# Reading a nanobody interface, edit by edit

Our target is a pyridoxamine 5'-phosphate oxidase N-terminal domain-containing protein from Alphaproteobacteria: MSKRDPFRPVDAEARALARDLIDHATYAALAVIEQGHPSVSRIAFATDPGGAPLSLISDLSSHTTALEAQPDCALLVGEPSDRGDPLTHPRLTLQATACFIPRDSAEHPALRAHYLKQRPKAKLYIDFGDFRLVRFDVRLALLNGGFGRAYKLTAADLTMAP

Our binder starts as this 122-residue nanobody: EVQVVESGGGLVQPGGSLRLSCAASGFTVPISRRYVGWYRQAPGNQHERVAIIRPSYGLEYPDSVKGRFTISRDNAKNTGYLQMNSLKSEDTAVYYCATMVLQERDLIRPYWGQGTQVTVSS

Predicted complex (target, then binder):
Amino acid sequence: MSKRDPFRPVDAEARALARDLIDHATYAALAVIEQGHPSVSRIAFATDPGGAPLSLISDLSSHTTALEAQPDCALLVGEPSDRGDPLTHPRLTLQATACFIPRDSAEHPALRAHYLKQRPKAKLYIDFGDFRLVRFDVRLALLNGGFGRAYKLTAADLTMAP
Amino acid sequence: EVQVVESGGGLVQPGGSLRLSCAASGFTVPISRRYVGWYRQAPGNQHERVAIIRPSYGLEYPDSVKGRFTISRDNAKNTGYLQMNSLKSEDTAVYYCATMVLQERDLIRPYWGQGTQVTVSS
């Protein structure tokens, strides 16, 4: 018994904290593979009606080109507060695959409306020809609850309760 | 502090022309690297986009103004323009300039002006 699993068993408190971090996030750090190398940028962050991560990104941004070439990515949510040690502040890493939502798809009008309800200022640019909605299909989430509390969550653990 | 100021509005007869200007200050990013958009709002209506110019000179116009309105920018003066020709009574609205900094790794943050009134009286 020389090694221990660094992750705590997932419980209701961990699920609630992860959900809260997702639901309150307005921005995320996006990690992509760009020409074989990691690259990080900031994107706007929202959710679809089922609580899956959703964003609006421009074709002029290099992260959009990178996601088209390699859709596997990661998101970090949970902004540190102005006070205290940022390394103790709760945050969540989402390991995901990017799925662009075509403008002519049946679901686009509802997703557009749902996004604008969360991010009303996006009304100024959401219909520009170079902006696209992107949904992230989460495979795995790593929750740091702060102060040594680490959890590995499945996509089912992130599902919004009925 | 970022400020966006529209000018050039006024009263004009149908068929006339106006040129709106969009001056922005407090940006460290030149206009050649910003989106510039013109929007209008008549009383009781939502904002309607009437022109956009993208950092790479991509232009977009809705059908309602296509062929009559031209968006442009002067990079040396850091100023955006909307040339409005063949004006109609339905073009009567408050016209707003919006500009955005889009960088590959930064947030999009649109800035509005206070608007300039355009009135086309018949």

Let's look at the site. The target offers a largely hydrophobic patch of Leu124, Tyr125, Phe128 and Phe131, with Gly129 and Asp130 in the same stretch. Nearby lie its segment from Ile57 to His63 and a strand from Arg42 to Ala44. Numbering is sequential along each chain and follows no antibody scheme.

Every structure and every change in binding here is computed, not measured. We compare each mutant with the baseline, the best design so far.

## 1. p.Arg105Ser

We begin in CDR3 with p.Arg105Ser, a predicted gain. Arginine rests against target Ser41 and makes a backbone hydrogen bond with target Arg42, whereas serine only grazes the strand. Binder Tyr39 and Met100 lose contacts too, so the contacts don't explain the gain. Perhaps a long side chain is awkward here. Serine enters the baseline.

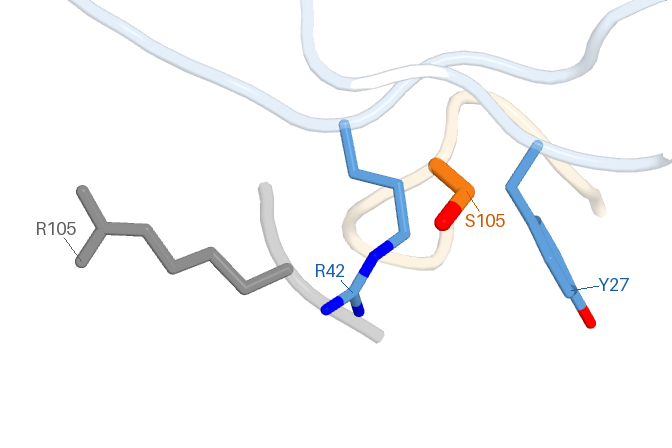
Here is p.Arg105Ser near target Tyr27 and Arg42, the old binder laid onto the new pose, with the old side chain gray, the new orange and target residues blue. Only one of the repeated predictions is pictured each time, with dashes for its possible hydrogen bonds; the description keeps to bonds found in a majority of the models.

## 2. p.Leu107Asn and p.Ile108Thr

Together, p.Leu107Asn and p.Ile108Thr in CDR3 bring a large predicted loss. In the baseline, binder Leu107 brushes target Tyr125, and binder Ile108 nestles against target Tyr125, Phe128 and Phe131. The mutant cannot be placed reliably. Polar side chains probably suit those rings poorly, though we can't separate the edits. We keep neither.

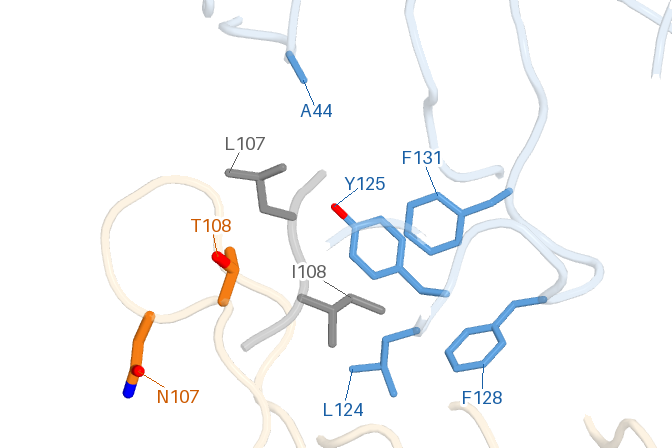
We see p.Leu107Asn and p.Ile108Thr laid onto the earlier pose, near target Tyr125, Phe128 and Phe131.

## 3. p.Tyr35Arg and p.Leu107Trp

With p.Tyr35Arg in CDR1 and p.Leu107Trp in CDR3, the nanobody is far less likely to bind, by the model. The tyrosine lies against target Leu60 and Phe128 and hydrogen-bonds to Asp130, while the leucine makes only glancing contact. No dependable arrangement emerges for the mutant. The lost ring, the added bulk or both could be responsible, and the baseline stands.

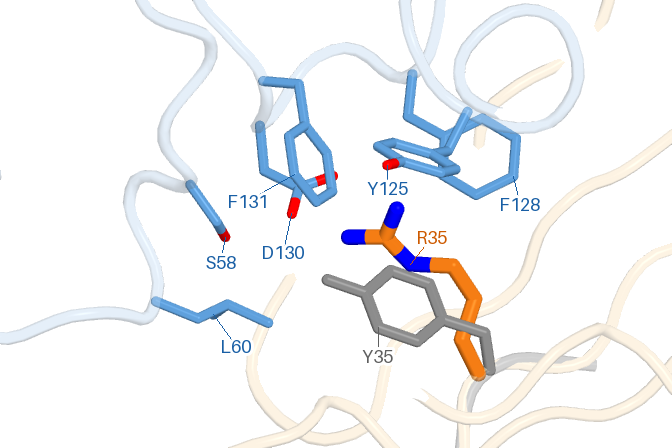
This is p.Tyr35Arg laid onto the earlier pose, near target Leu60, Phe128 and Asp130.

## 4. p.Ser105Ile

The edit p.Ser105Ile is predicted to be harmful. Isoleucine leans on target Ser41 and Arg42, where serine only skims the strand, and binder Tyr39 and Met100 recover their contacts. Notice that added contact need not help: a branched side chain may constrain this part of CDR3. Serine stays.

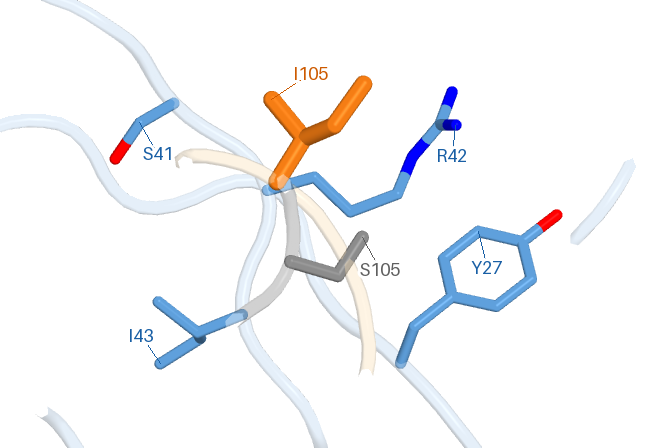
The edit p.Ser105Ile appears beside target Ser41, Arg42 and Ile43.

## 5. p.Ile52Gln

In CDR2, p.Ile52Gln is predicted to destabilize the complex severely. Isoleucine sits against target Phe128, and with glutamine the model finds no convincing placement. A polar amide is probably a poor partner for that ring, so we keep isoleucine.

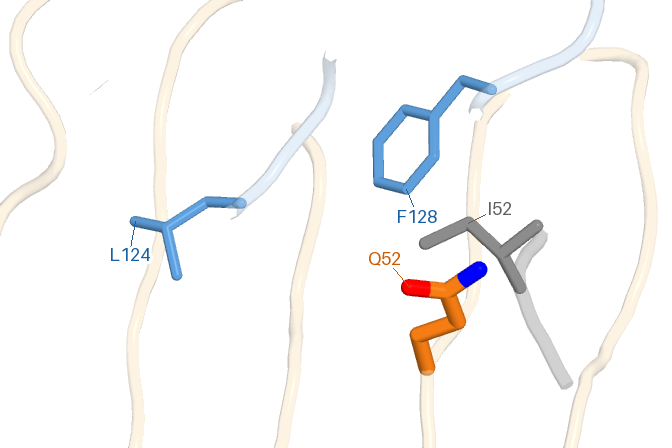
Target Leu124 and Phe128 accompany p.Ile52Gln.

## 6. p.Ser105Gly

Back in CDR3, p.Ser105Gly gives a large predicted gain. Serine's light touch on the strand becomes a backbone-to-backbone hydrogen bond with target Ala44, although binder Trp112 loses contact with target Leu124. Having no side chain, glycine may let the loop approach more closely or bend more easily. This mutant becomes the baseline.

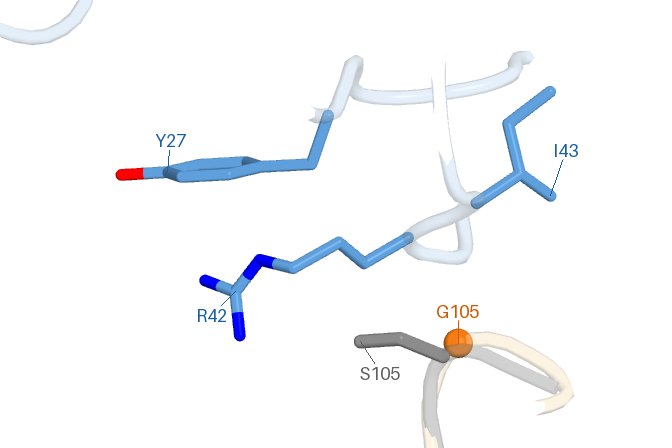
Here p.Ser105Gly is drawn with target Tyr27, Arg42 and Ile43.

## 7. p.Met100Val and p.Asp106Leu

The CDR3 pair p.Met100Val and p.Asp106Leu is predicted to be very harmful. The methionine contacts target Leu124 and Phe128. The aspartate fits against target Ile57 and Ser58, hydrogen-bonding to the Ser58 backbone and to Ser61 and His63. Leucine's side chain cannot make those bonds, and valine has less reach than methionine. Either could explain why the mutant's placement is uncertain. Both edits are dropped.

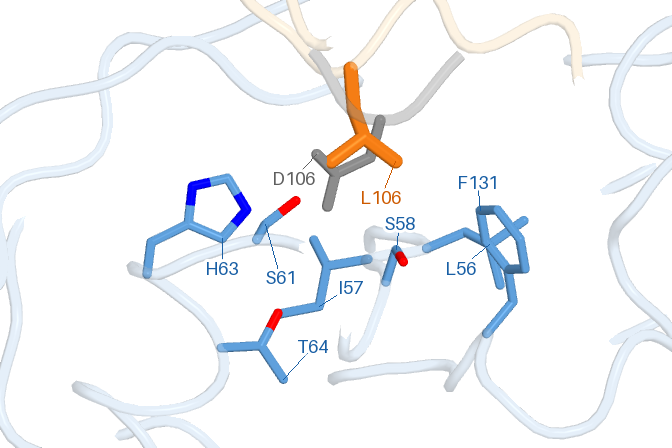
We see p.Asp106Leu among target Ile57, Ser58, Ser61 and His63.

## 8. p.Asp106Gly and p.Leu107Pro

Combining p.Asp106Gly with p.Leu107Pro produces a large predicted loss. The aspartate's hydrogen bonds vanish, leaving glycine in faint contact with target Arg42. Proline meets target Tyr125 more fully than leucine does, but binder Gly105 loses its bond to target Ala44. The missing polar network is a plausible cause, though proline may also reshape the loop. The baseline is unchanged.

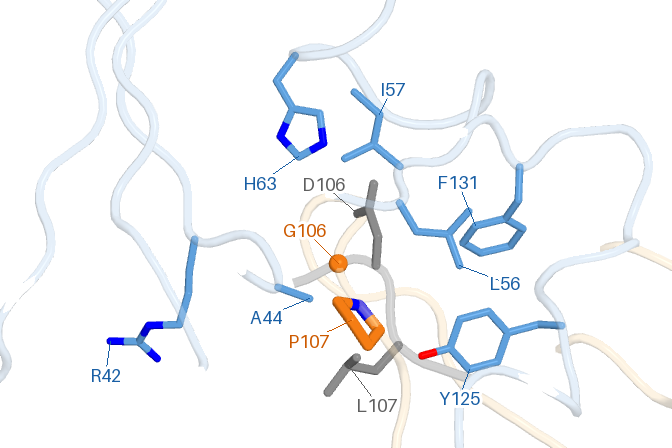
Both p.Asp106Gly and p.Leu107Pro appear with target Arg42, Ala44, His63 and Tyr125.

## 9. p.Pro55Leu

With p.Pro55Leu in CDR2, the mutant is less likely to bind, by the model. Both residues touch target Leu60, and binder Tyr57 gains contact with target Gly129, so the contacts offer no clear reason. Proline's rigidity may help shape the loop, and we retain it.

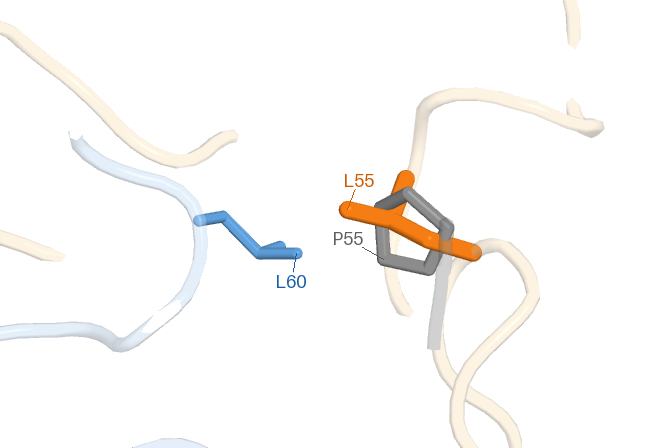
This is p.Pro55Leu beside target Leu60.

## 10. p.Arg54Glu and p.Met100Phe

Next come p.Arg54Glu in CDR2 and p.Met100Phe in CDR3, predicted to destabilize the complex greatly. The arginine forms a salt bridge with target Asp130, which glutamate would be expected to repel. Phenylalanine may also crowd the methionine's place by target Leu124 and Phe128. The mutant has no trustworthy structure to settle the matter, and neither edit is kept.

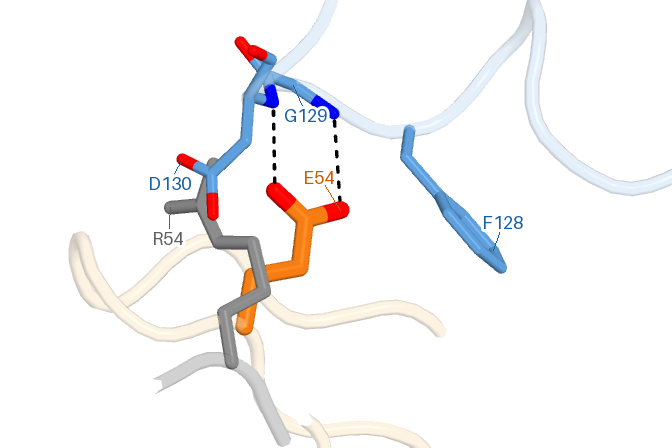
Target Phe128, Gly129 and Asp130 are shown with p.Arg54Glu.

## 11. p.Ile108Leu

The CDR3 edit p.Ile108Leu is predicted to be harmless, with no real gain. Leucine keeps isoleucine's contacts with target Tyr125 and Phe131 and adds Phe128. These rings seem to accept either hydrophobic shape. The baseline keeps isoleucine.

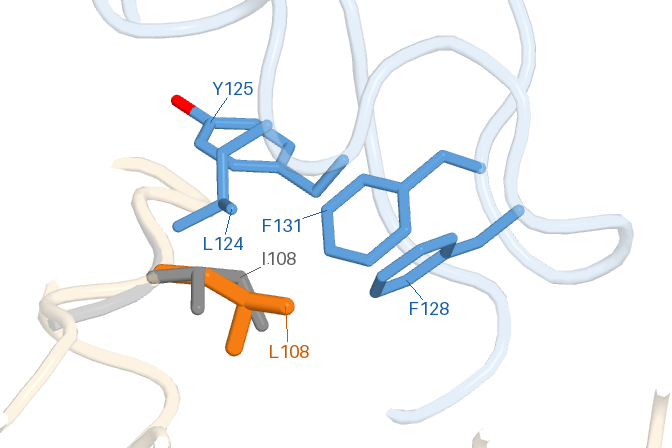
Here p.Ile108Leu sits by target Tyr125, Phe128 and Phe131.

## 12. p.Glu60Arg

For p.Glu60Arg in CDR2, the predicted loss is large. The binder's glutamate hydrogen-bonds to the backbone of target Gly129, and with arginine the model cannot position the nanobody with confidence. A carboxylate can accept a bond from a backbone NH, whereas arginine is a longer, positively charged donor, which may explain the loss. Glutamate stays.

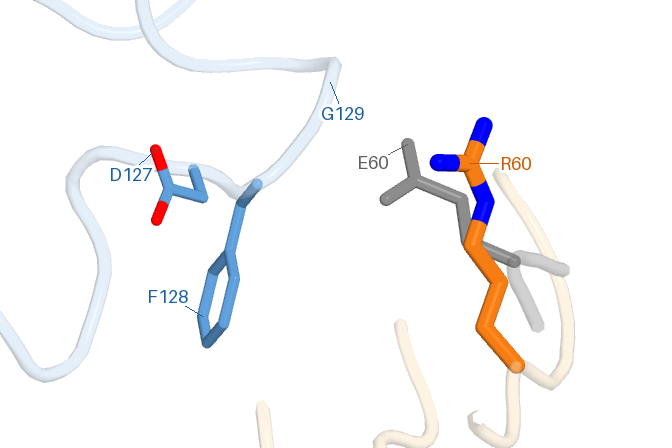
We see p.Glu60Arg near target Asp127, Phe128 and Gly129.

## 13. p.Tyr57Leu and p.Gly105Trp

The mutant carrying p.Tyr57Leu in CDR2 and p.Gly105Trp in CDR3 is much less likely to bind, by the model. Binder position 57 has no consistent contact before or after. Tryptophan lies against target Arg42, but glycine's bond to target Ala44 is gone, and binder Asp106 loses its hold on target Ile57 and the Ser58 backbone. Bulk at 105 may displace the loop, though this pair doesn't isolate it. We keep neither edit.

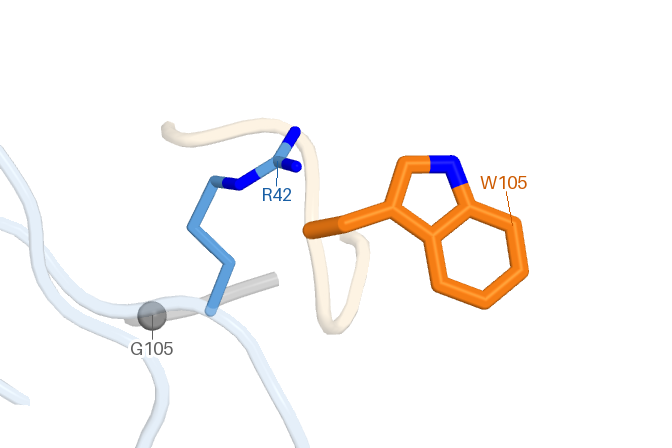
This is p.Gly105Trp by target Arg42, with the old binder laid onto the new pose.

## 14. p.Arg54Leu

In CDR2, p.Arg54Leu is predicted to stabilize the complex. The salt bridge to target Asp130 goes, and leucine settles against target Phe128 and Gly129. An exposed salt bridge often contributes little because water competes for both charges, so covering the ring may be worth more. Leucine joins the baseline.

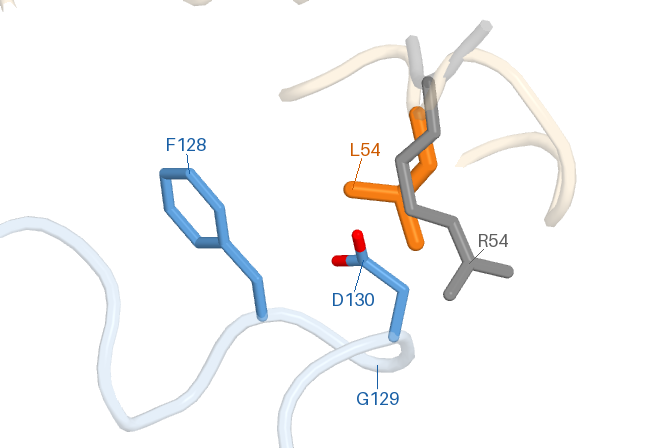
The edit p.Arg54Leu appears with target Phe128, Gly129 and Asp130.

## 15. p.Tyr57Gly and p.Met100Leu

Together, p.Tyr57Gly and p.Met100Leu are predicted to be helpful. In the current baseline, the CDR2 tyrosine touches target Asp59 and Asp130 and hydrogen-bonds to the former, all of which glycine gives up. In CDR3, leucine keeps methionine's contact with target Phe128 but not Leu124. Binder Leu54 shifts from target Gly129 to Asp130. Contacts are mostly lost, so they don't explain the gain, and neither edit can take sole credit. Both are carried forward.

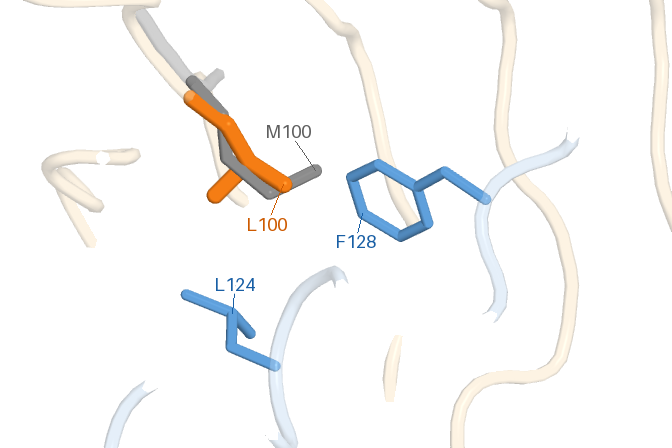
Here is p.Met100Leu beside target Leu124 and Phe128.

## 16. p.Gly105Tyr

The edit p.Gly105Tyr brings a large predicted loss. In this baseline, glycine only skims the target strand, without the Ala44 bond. Tyrosine reaches target Ser41, Ser61 and His63, with a backbone hydrogen bond to Ser61, while binder Asp106 loses its packing against target Ser58. The ring may intrude on its neighbor's site. Glycine stays.

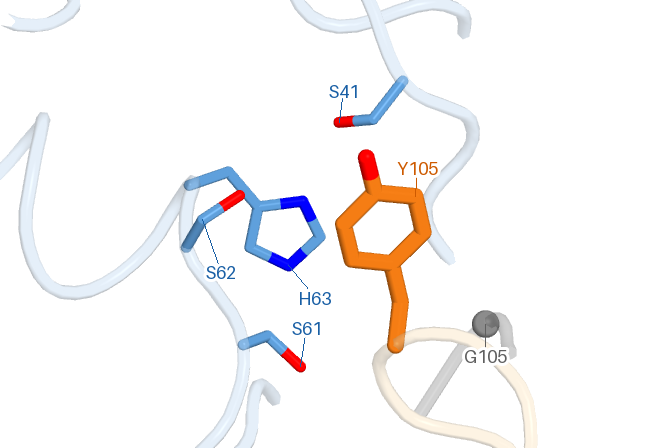
We see p.Gly105Tyr near target Ser41, Ser61 and His63, with the old binder laid onto the new pose.

## What this target wants

The best design overall comes from mutant 15: EVQVVESGGGLVQPGGSLRLSCAASGFTVPISRRYVGWYRQAPGNQHERVAIILPSGGLEYPDSVKGRFTISRDNAKNTGYLQMNSLKSEDTAVYYCATLVLQEGDLIRPYWGQGTQVTVSS

It differs from the start by p.Arg54Leu, p.Tyr57Gly, p.Met100Leu and p.Arg105Gly. By the model, it is far more likely to bind, and its interface is predicted with confidence.

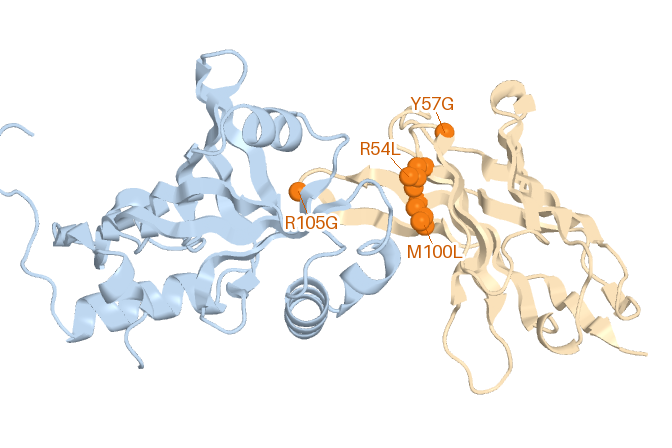
The final complex shows the target in pale blue, the binder in pale orange and side chains that differ from the start as orange spheres.

So what do the predictions favor? First, they favor hydrophobic cover for the target's patch. Binder Tyr35, Ile52, Leu54 and Leu100 gather around target Phe128. Isoleucine or leucine at binder position 108 meets target Tyr125 and Phe131, while binder Tyr39, Pro110 and Trp112, never edited here, cover target Leu124.

Second, they favor well-placed polar groups: binder Glu60 for the target's Gly129 backbone, binder Tyr35 for target Asp130, and binder Asp106 for target Ser58, Ser61 and His63. Our evidence for Tyr35 and Asp106 comes only from paired edits.

Third, they favor glycine at binder position 105, beside the target strand, and proline at 55, against target Leu60. The things to avoid in the binder are bulk at 105, a polar replacement at 52, a reversed charge at 60 and, less certainly, polar residues at 107 and 108 or a negative charge at 54.